Mutations at the interface of a nanobody and a plasmid maintenance system killer protein

The target was a bacterial plasmid maintenance system killer protein: MIRTIKHTGLKRLFERDETKGLPADKIKRIKAILFALETATSPEQLNLFPGARVHPLKGDLKGYWSASVSGNWRIIFRYDEGDVYDVDLVDYH

The starting binder was a 119-residue nanobody: QVQLQESGGGLVQAGGSLRLSCAASGYDGILNLAGWYRQAPGKEREFVAAITADGRTKYADSVKGRFTISRDNAKNTVYLQMNSLKPEDTAVYYCAAVVVEGGTGLLYWGQGTQVTVSS

Predicted complex (target, then binder):
């Protein structure tokens, strides 16, 4: 289950279904990733739909995983024993 | 357009059973990740159960051993078999599913079906 969300826009979307501060054309995709994070039994199971590209991160983000929203945008998160933490929306340049 | 429609709700006595169905229309593929949420009056929507396209399942602790999620890909339908129902299971039950469109997963919600369990 999702336990903590860092990104304010994602938190509003997850808790109140409010879309402010998020890309309007990506809302259904973001919701699909959040739904998958809520129900996942492992990070690899999030690769159930095409283009998710779920993979672990290295270096300063070791312990995090990444799921693709769009070409530049990712949802990143930590996973621990069925729970998801520190969910964030980041732009890779 | 993709629509999800729940059915099978109703009034049942405690200890009874119901089977909910969620049928998808406007989509020719299979549903990807699908599941059920419920919302009781004055409470937040809570997770009940989910099933992946390849048949892996997850359940909330409150329903483990009593509820079974299943799917029929030929009918684009997801089922929730609810056994040993309790008054605390009373809620509106919502279907949710990820549909793949243009190589991306998109989340859709159904309209909800009322389940009422009397003591």
């Amino acid at each position: 289950m999702i336990r903590t969300i860092k990104h304010t826009g994602l938190k509003r979307l997850f808790e109140r279904d409010e879309t402010k501060g998020l890309p309007a054309d990506k809302i259904k995709r973001i919701k699909a990733i959040l739904f998958a994070l809520e129900t996942a039994t492992s990070p690899e199971q999030l690769n159930l739909f095409p283009g998710a590209r779920v993979h672990p991160l290295k270096g300063d983000l070791k312990g995090y995983w990444s799921a693709s929203v769009s070409g530049n945008w990712r949802i990143i998160f930590r996973y621990d024993e069925g729970d998801v933490y520190d969910v964030d929306l980041v732009d890779y340049h | 357009q993709v629509q999800l429609q729940e059915s099978g709700g109703g009034l049942v006595q405690a200890g009874g059973s119901l089977r909910l169905s969620c049928a998808a229309s406007g989509y020719d593929g299979i549903l990807n990740l699908a599941g059920w949420y419920r919302q009781a009056p004055g409470k937040e929507r809570e997770f009940v159960a989910a099933i992946t396209a390849d048949g892996r399942t997850k359940y909330a602790d409150s329903v483990k051993g009593r509820f079974t999620i299943s799917r029929d890909n030929a009918k684009n339908t997801v089922y929730l078999q609810m056994n040993s129902l309790k008054p605390e299971d009373t809620a509106v039950y919502y279907c949710a599913a990820v549909v793949v469109e243009g190589g991306t997963g998109l989340l859709y919600w159904g309209q909800g079906t009322q389940v009422t369990v009397s003591s």

The site centred on a target helix running through Lys28, Lys31, Ala32, Phe35, Ala36 and Thr39, and on the stretch after it, which includes Gln45, Leu48, Phe49 and Pro50. The nanobody met this surface with all three CDR loops and part of its framework. Numbering is sequential along each chain and follows no antibody scheme.

All structures were computed, and every change in binding comes from a prediction model's score for the interface, with nothing measured. Each variant was built on and compared with the working design, meaning the best one up to that point.

The first variant put tyrosine in place of Lys58, a CDR2 residue that rested against target Thr39. Predicted affinity decreased, and lysine stayed. The model found no reliable pose, so it is only an inference that a rigid aromatic ring fitted this spot less well than a slender, flexible lysine.

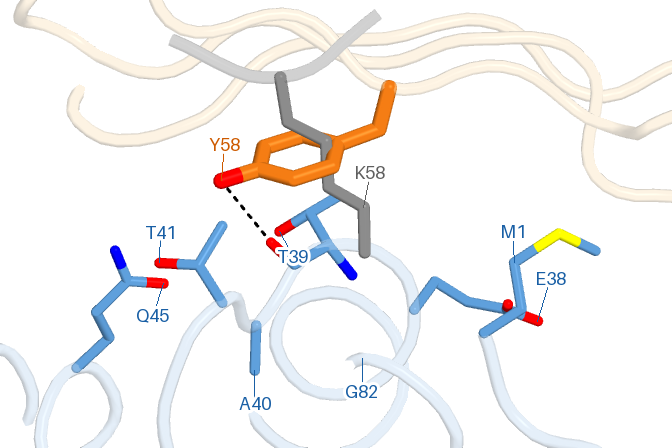
Tyrosine (orange) in place of binder Lys58 (gray), with target residues including Glu38, Thr39 and Gly82 in blue. In every panel, a dashed line is a polar contact in that particular model; the text follows the consensus of the predictions, so the two can differ.

In CDR1, aspartate was tried in place of Leu33, which lay against target Phe35 and Ala36. This variant was inferior by the score and was dropped. It could not be placed on the target with confidence. A carboxylate is costly to pull out of water, and those two nonpolar neighbours probably offered nothing in return.

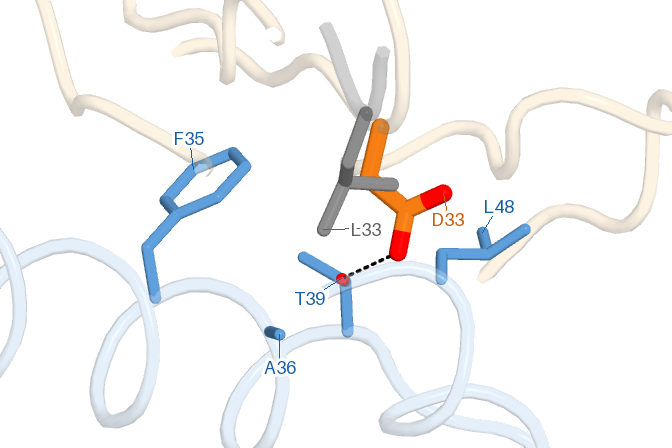
Aspartate in place of binder Leu33, near target Phe35, Ala36, Thr39 and Leu48.

Two CDR3 mutations came together, isoleucine in place of Leu107 and aspartate in place of Tyr108. The leucine touched target Lys31, Ala32 and Phe35 and shared a backbone hydrogen bond with target Lys28, which the tyrosine also contacted. Predicted affinity was essentially unchanged, and the starting sequence remained the working design. Neither new residue held a steady contact, and binder Thr104 lost its hydrogen bond to target Arg29. Binder Lys58 gained one to the backbone of target Gly82, which may have offset some of the loss.

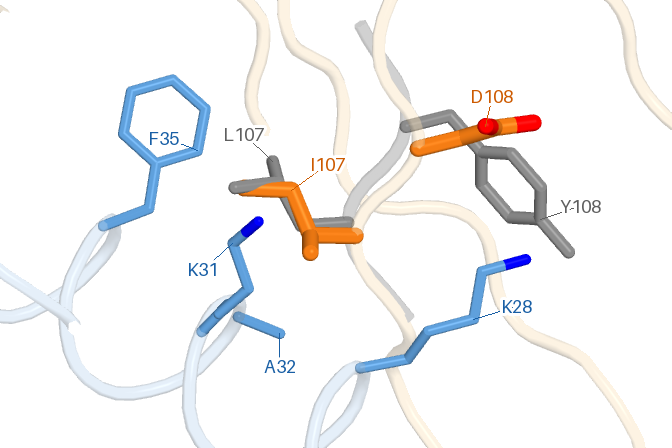
Isoleucine and aspartate in place of binder Leu107 and Tyr108, with target Lys28, Lys31, Ala32 and Phe35.

Next came aspartate in place of Asn32, a CDR1 residue that leaned on target Leu48 and hydrogen-bonded to its backbone. Predicted affinity increased, and this became the working design. Asp32 itself only grazed Leu48. Elsewhere, binder Phe47 reached target Met1, binder Val100 reached target Leu48, and binder Lys58 bonded to the backbone of target Gly82, while contacts with target Gln45 and Arg29 were lost. The benefit may have come from the whole nanobody settling differently.

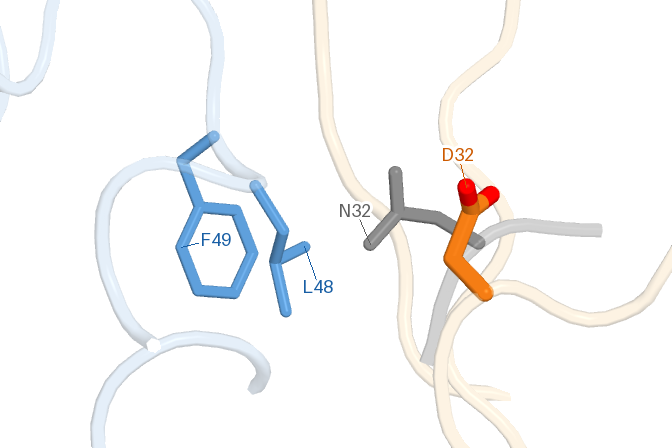
Aspartate in place of binder Asn32, beside target Leu48 and Phe49.

Threonine was then put in place of Val100, which sat in CDR3 against target Leu48 and Pro50. By the score the result was inferior, so valine was kept. Thr100 held on to Pro50 but not Leu48, and a salt bridge appeared between binder Glu44 and target Arg16. Threonine has nearly the shape of valine with a hydroxyl for one methyl, so the likely cost was polarity beside a nonpolar patch.

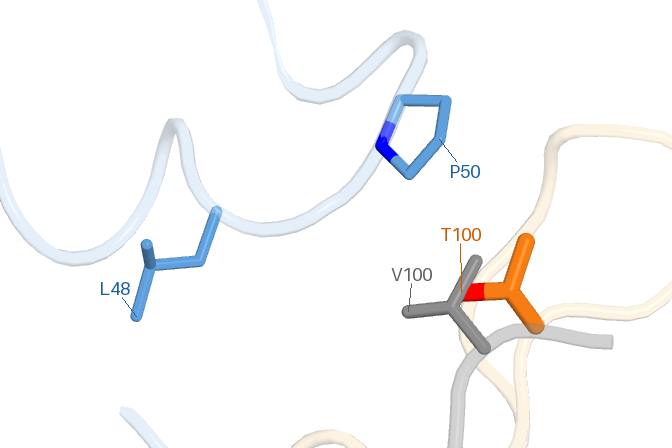
Threonine in place of binder Val100, with target Leu48 and Pro50.

Another variant had tyrosine in place of Ala50, whose methyl group in CDR2 met target Thr39. Predicted affinity decreased sharply, and the mutation was discarded. No dependable pose emerged. Where an alanine already reaches the target, the two surfaces are close, and there was probably no room for a ring.

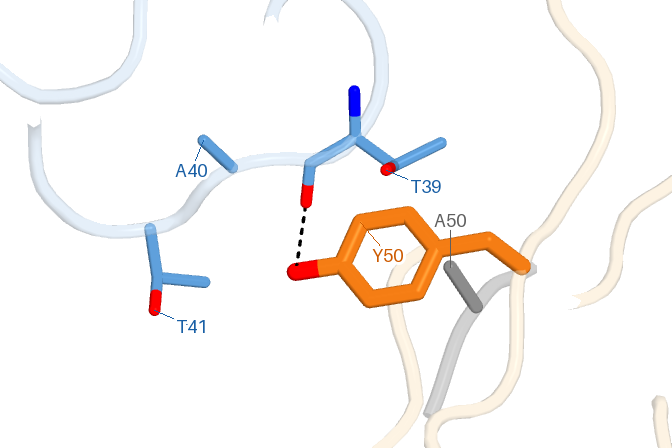
Tyrosine in place of binder Ala50, near target Thr39, Ala40 and Thr41.

Leucine went in place of Gly105, a CDR3 residue that only brushed target Lys28, Arg29, Ala32 and Phe49. The variant was far inferior by the score, and glycine stayed. With the pose uncertain, two explanations remained plausible: leucine may have collided with those nearby residues, or the loop may have needed backbone angles that only glycine adopts easily.

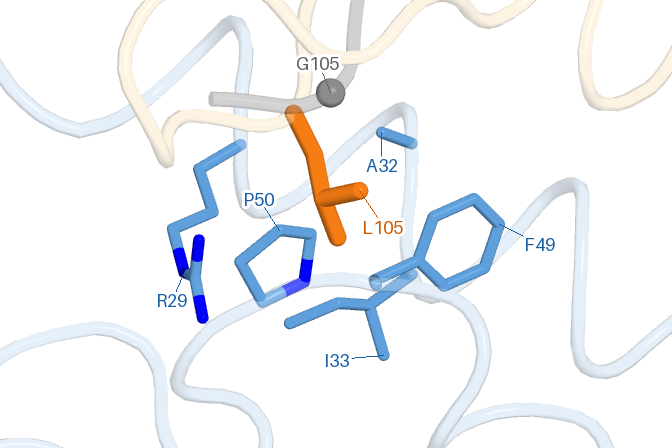
Leucine in place of binder Gly105, among target Arg29, Ala32, Ile33, Phe49 and Pro50.

In CDR2, lysine was tried in place of Arg56, which in the working design hydrogen-bonded to target Thr41. This variant was superior by the score and was carried forward. Lys56 rested against Thr41 without the hydrogen bond, and binder Leu33 traded its contact with target Phe35 for one with target Ala40. Since the charge was unchanged, the slimmer side chain may simply have fitted better against this target loop.

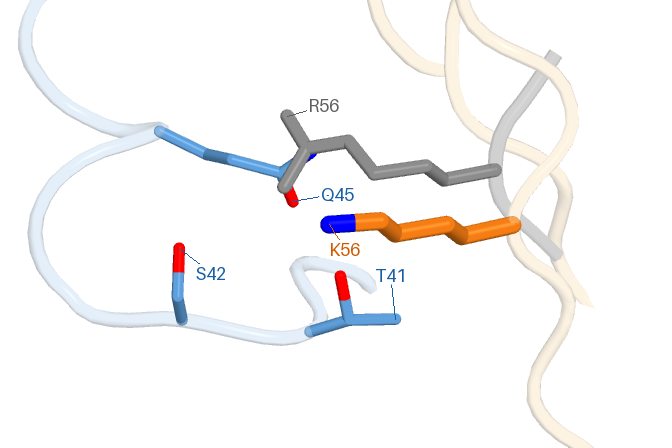
Lysine in place of binder Arg56, with target Thr41, Ser42 and Gln45.

The next variant combined asparagine in place of Asp32, restoring the starting residue, with isoleucine in place of Val98 in CDR3. The aspartate lay by target Leu48, and the valine touched target Phe35 and Phe49. Predicted affinity increased, and both mutations entered the working design. Asn32 contacted Leu48, while Ile98 kept both phenylalanines and added target Ala32. Binder Leu107 also picked up target Lys31. The extra carbon of isoleucine plausibly filled a nonpolar gap, but neither mutation was tested alone on this design, so the credit could not be assigned.

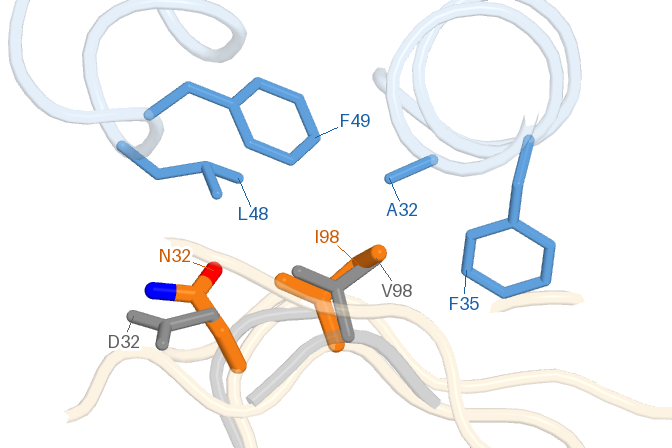
Isoleucine and asparagine in place of binder Val98 and Asp32, with target Ala32, Phe35, Leu48 and Phe49.

Alanine was put in place of Leu107, which spanned target Lys31, Ala32 and Phe35. A large decrease in predicted affinity followed, and leucine was retained. Ala107 still touched Lys31 and Ala32 and made a backbone hydrogen bond with target Lys28, but it fell short of Phe35. Binder Leu33 and Lys58 also lost contacts. Reduced cover of the helix may have mattered, though that cannot be the whole explanation, because the earlier variant with Ile107 lost its contacts here at no net cost.

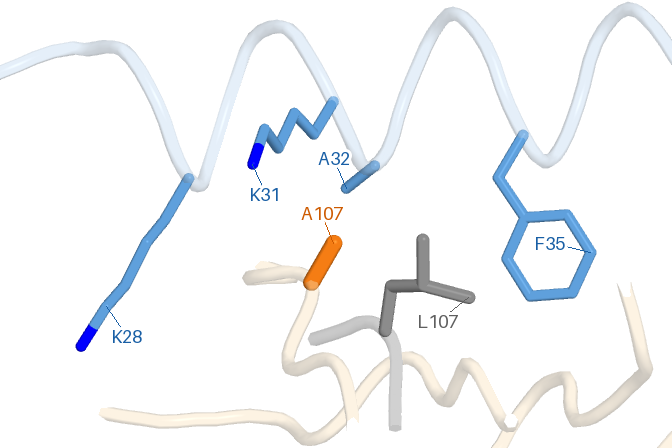
Alanine in place of binder Leu107, beside target Lys28, Lys31, Ala32 and Phe35.

In CDR1, tryptophan went in place of both Asn32, which touched target Leu48, and Ala34, which just reached target Phe35. By the score the pair was far inferior, and neither was kept. The model could not settle on a pose. Two bulky rings probably crowded the interface or disturbed the nanobody itself, although either one might have been responsible.

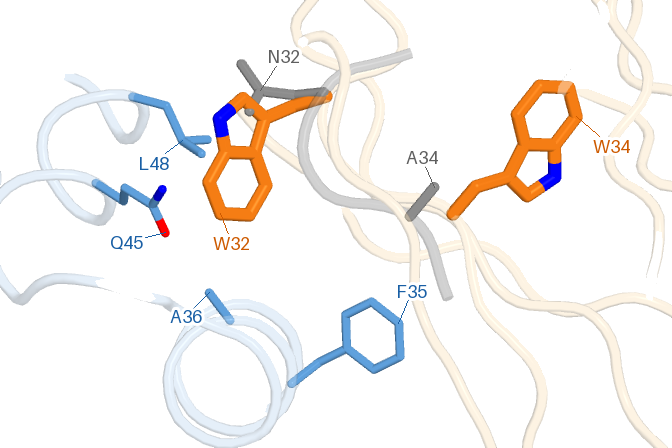
Tryptophans in place of binder Asn32 and Ala34, with target Phe35, Ala36, Gln45 and Leu48.

A CDR2 variant carried arginine in place of Ala50 and glutamate in place of Asp54. The alanine sat against target Thr39, and the aspartate skimmed target Gln45. Predicted affinity decreased greatly, leaving the working design as it was. Arg50 touched Thr39 and bonded to its backbone, while Glu54 found no lasting partner. Binder Leu33 lost target Ala40, binder Phe47 lost target Met1, and binder Lys58 lost a hydrogen bond to target Glu38. Bulk at position 50 may have displaced its neighbours, in line with the tyrosine result, but Glu54 could also have contributed.

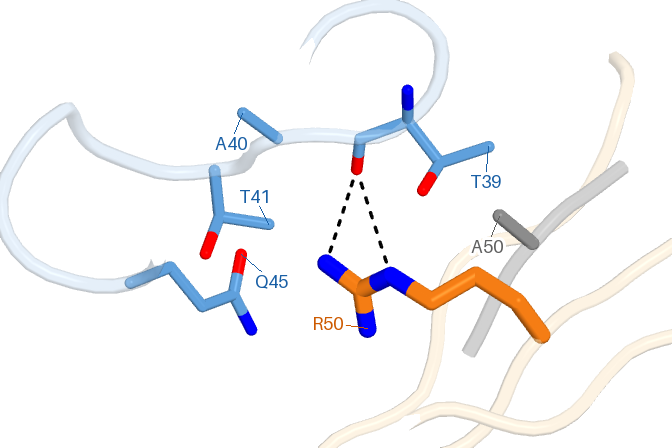
Arginine in place of binder Ala50, near target Thr39, Ala40, Thr41 and Gln45.

Arginine in place of Lys58 was paired with phenylalanine in place of Leu107. By now the lysine lay along target Thr39 and hydrogen-bonded to the backbones of target Glu38, Ala40 and Gly82, while the leucine covered target Lys31, Ala32 and Phe35. The combination was inferior by the score and was set aside. Arg58 bonded to the backbones of target Thr39 and Ala40 but gave up Glu38 and Gly82. Phe107 kept the leucine's partners and added target Lys28. Lysine's compact charged tip may have suited that cluster of backbone oxygens better, though the two mutations were not separated.

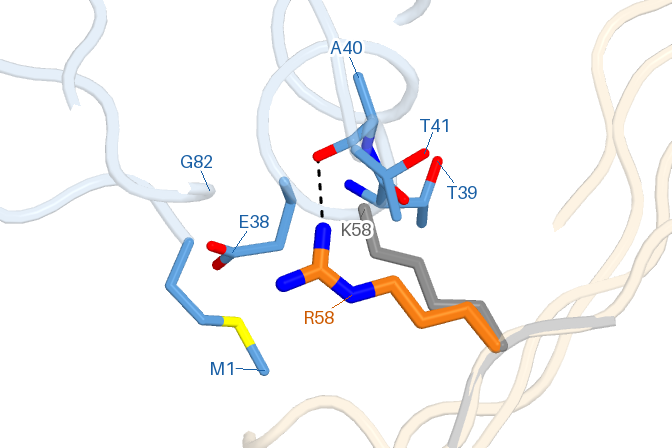
Arginine in place of binder Lys58, with the old binder laid onto the new pose near target Glu38, Thr39, Ala40 and Gly82.

Arginine was also tried in place of Asn32, next to target Leu48. Predicted affinity decreased steeply, so asparagine stayed. Arg32 hydrogen-bonded to the Leu48 backbone but no longer nestled against that residue, and binder Leu33 and Lys58 lost their packing against target Ala40 and Gly82, respectively. Taken with the aspartate and tryptophan variants, this suggested that position 32 suited a short polar side chain.

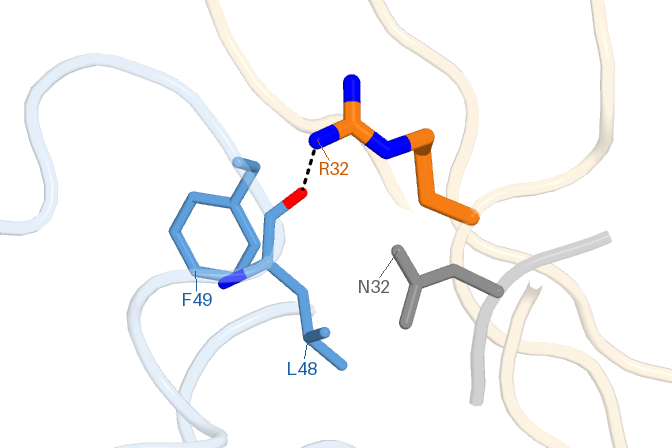
Arginine in place of binder Asn32, beside target Leu48 and Phe49.

Glutamine in place of Asp54 came with phenylalanine in place of Lys58. The aspartate had only a glancing contact with target Gln45, whereas the lysine bonded to the backbones of target Glu38, Ala40 and Gly82. This variant was far inferior by the score and went no further. It gave no trustworthy pose. A phenyl ring cannot donate those hydrogen bonds, which was a likely cost, but the share due to Gln54 was unknown.

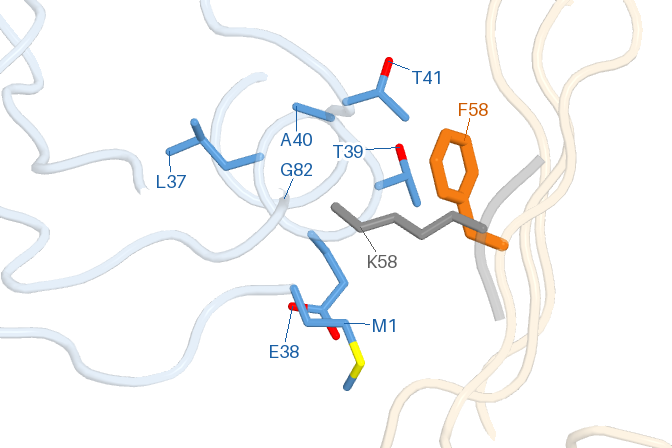
Phenylalanine in place of binder Lys58, with target residues including Glu38, Thr39, Ala40 and Gly82.

Isoleucine was put in place of Val100, which in this working design scarcely reached target Leu48. Predicted affinity decreased, and valine remained. Ile100 made fuller contact with target Leu48 and Pro50, but binder Leu33, Lys58 and Leu107 lost packing against target Ala40, Gly82 and Lys31, respectively. The larger side chain may have gained locally at the expense of the overall fit.

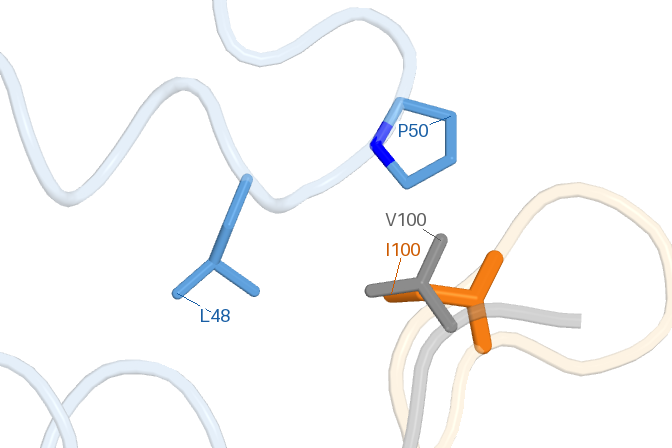
Isoleucine in place of binder Val100, with target Leu48 and Pro50.

Serine was tried in place of Asp54, at the fringe of the interface by target Gln45. By the score it was far inferior, and aspartate was kept. Ser54 had no stable contact, and small gains and losses elsewhere did not explain so large an effect. The aspartate may have helped through its charge or by shaping the CDR2 turn.

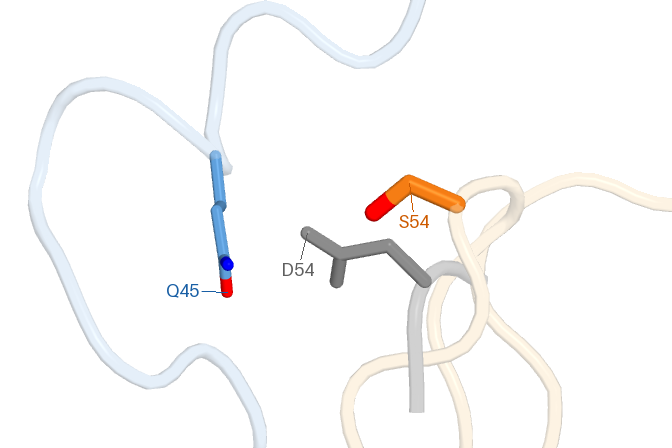
Serine in place of binder Asp54, near target Gln45.

Threonine in place of Val100 was tested again, now in a design where the valine only grazed target Leu48. Predicted affinity decreased by a wide margin, and the mutation was rejected. Thr100 made no consistent contact, and binder Lys58 no longer pressed against target Gly82. As before, a hydroxyl probably suited this nonpolar edge poorly, though the contacts did not account for the larger penalty.

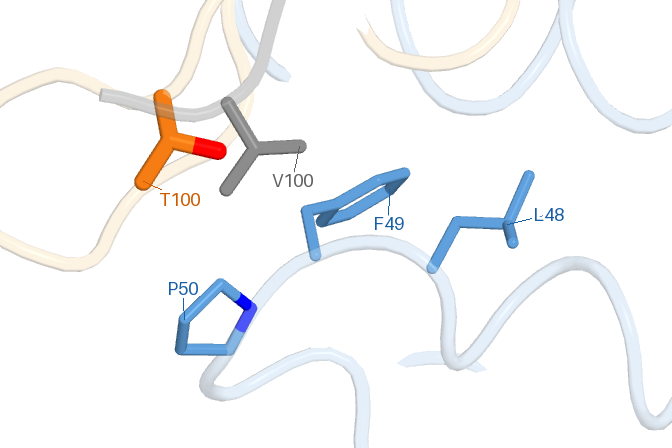
Threonine in place of binder Val100, with target Leu48, Phe49 and Pro50.

The best design overall had lysine in place of Arg56 and isoleucine in place of Val98, with position 32 back at asparagine: QVQLQESGGGLVQAGGSLRLSCAASGYDGILNLAGWYRQAPGKEREFVAAITADGKTKYADSVKGRFTISRDNAKNTVYLQMNSLKPEDTAVYYCAAIVVEGGTGLLYWGQGTQVTVSS

It was far superior to the start by the score, and its interface was predicted with moderate confidence.

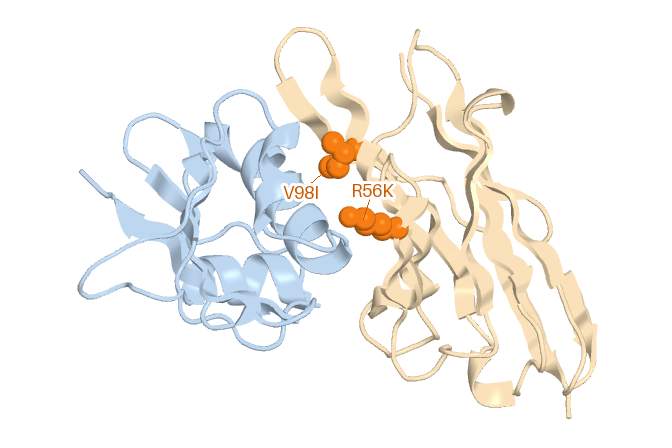
The whole final complex, with the target in pale blue, the binder in pale orange, and binder Lys56 and Ile98 as orange spheres.

Against this target, the predictions favored nonpolar cover of the helix around Phe35. Binder Tyr37, Ala96, Ile98 and Leu107 surrounded that ring, with Ile98 also reaching target Ala32 and Phe49, and binder Leu33 lay across target Ala36, Thr39, Ala40 and Leu48. At the end of the helix they favored two binder lysines, Lys58 to hydrogen-bond with the backbones of target Glu38, Ala40 and Gly82, and Lys56 to rest against target Thr41.

Elsewhere on the binder, the predictions preferred very small residues at 50 and 105, a short polar one at 32, valine at 100 and aspartate at 54, even where these hardly touched the target. They argued against negative charge at 33, aromatic rings at 58, trimming 107 to alanine, and added bulk at 32, 50, 100 or 105. An extra contact at the mutated residue was a poor guide to predicted affinity when the rest of the interface shifted with it.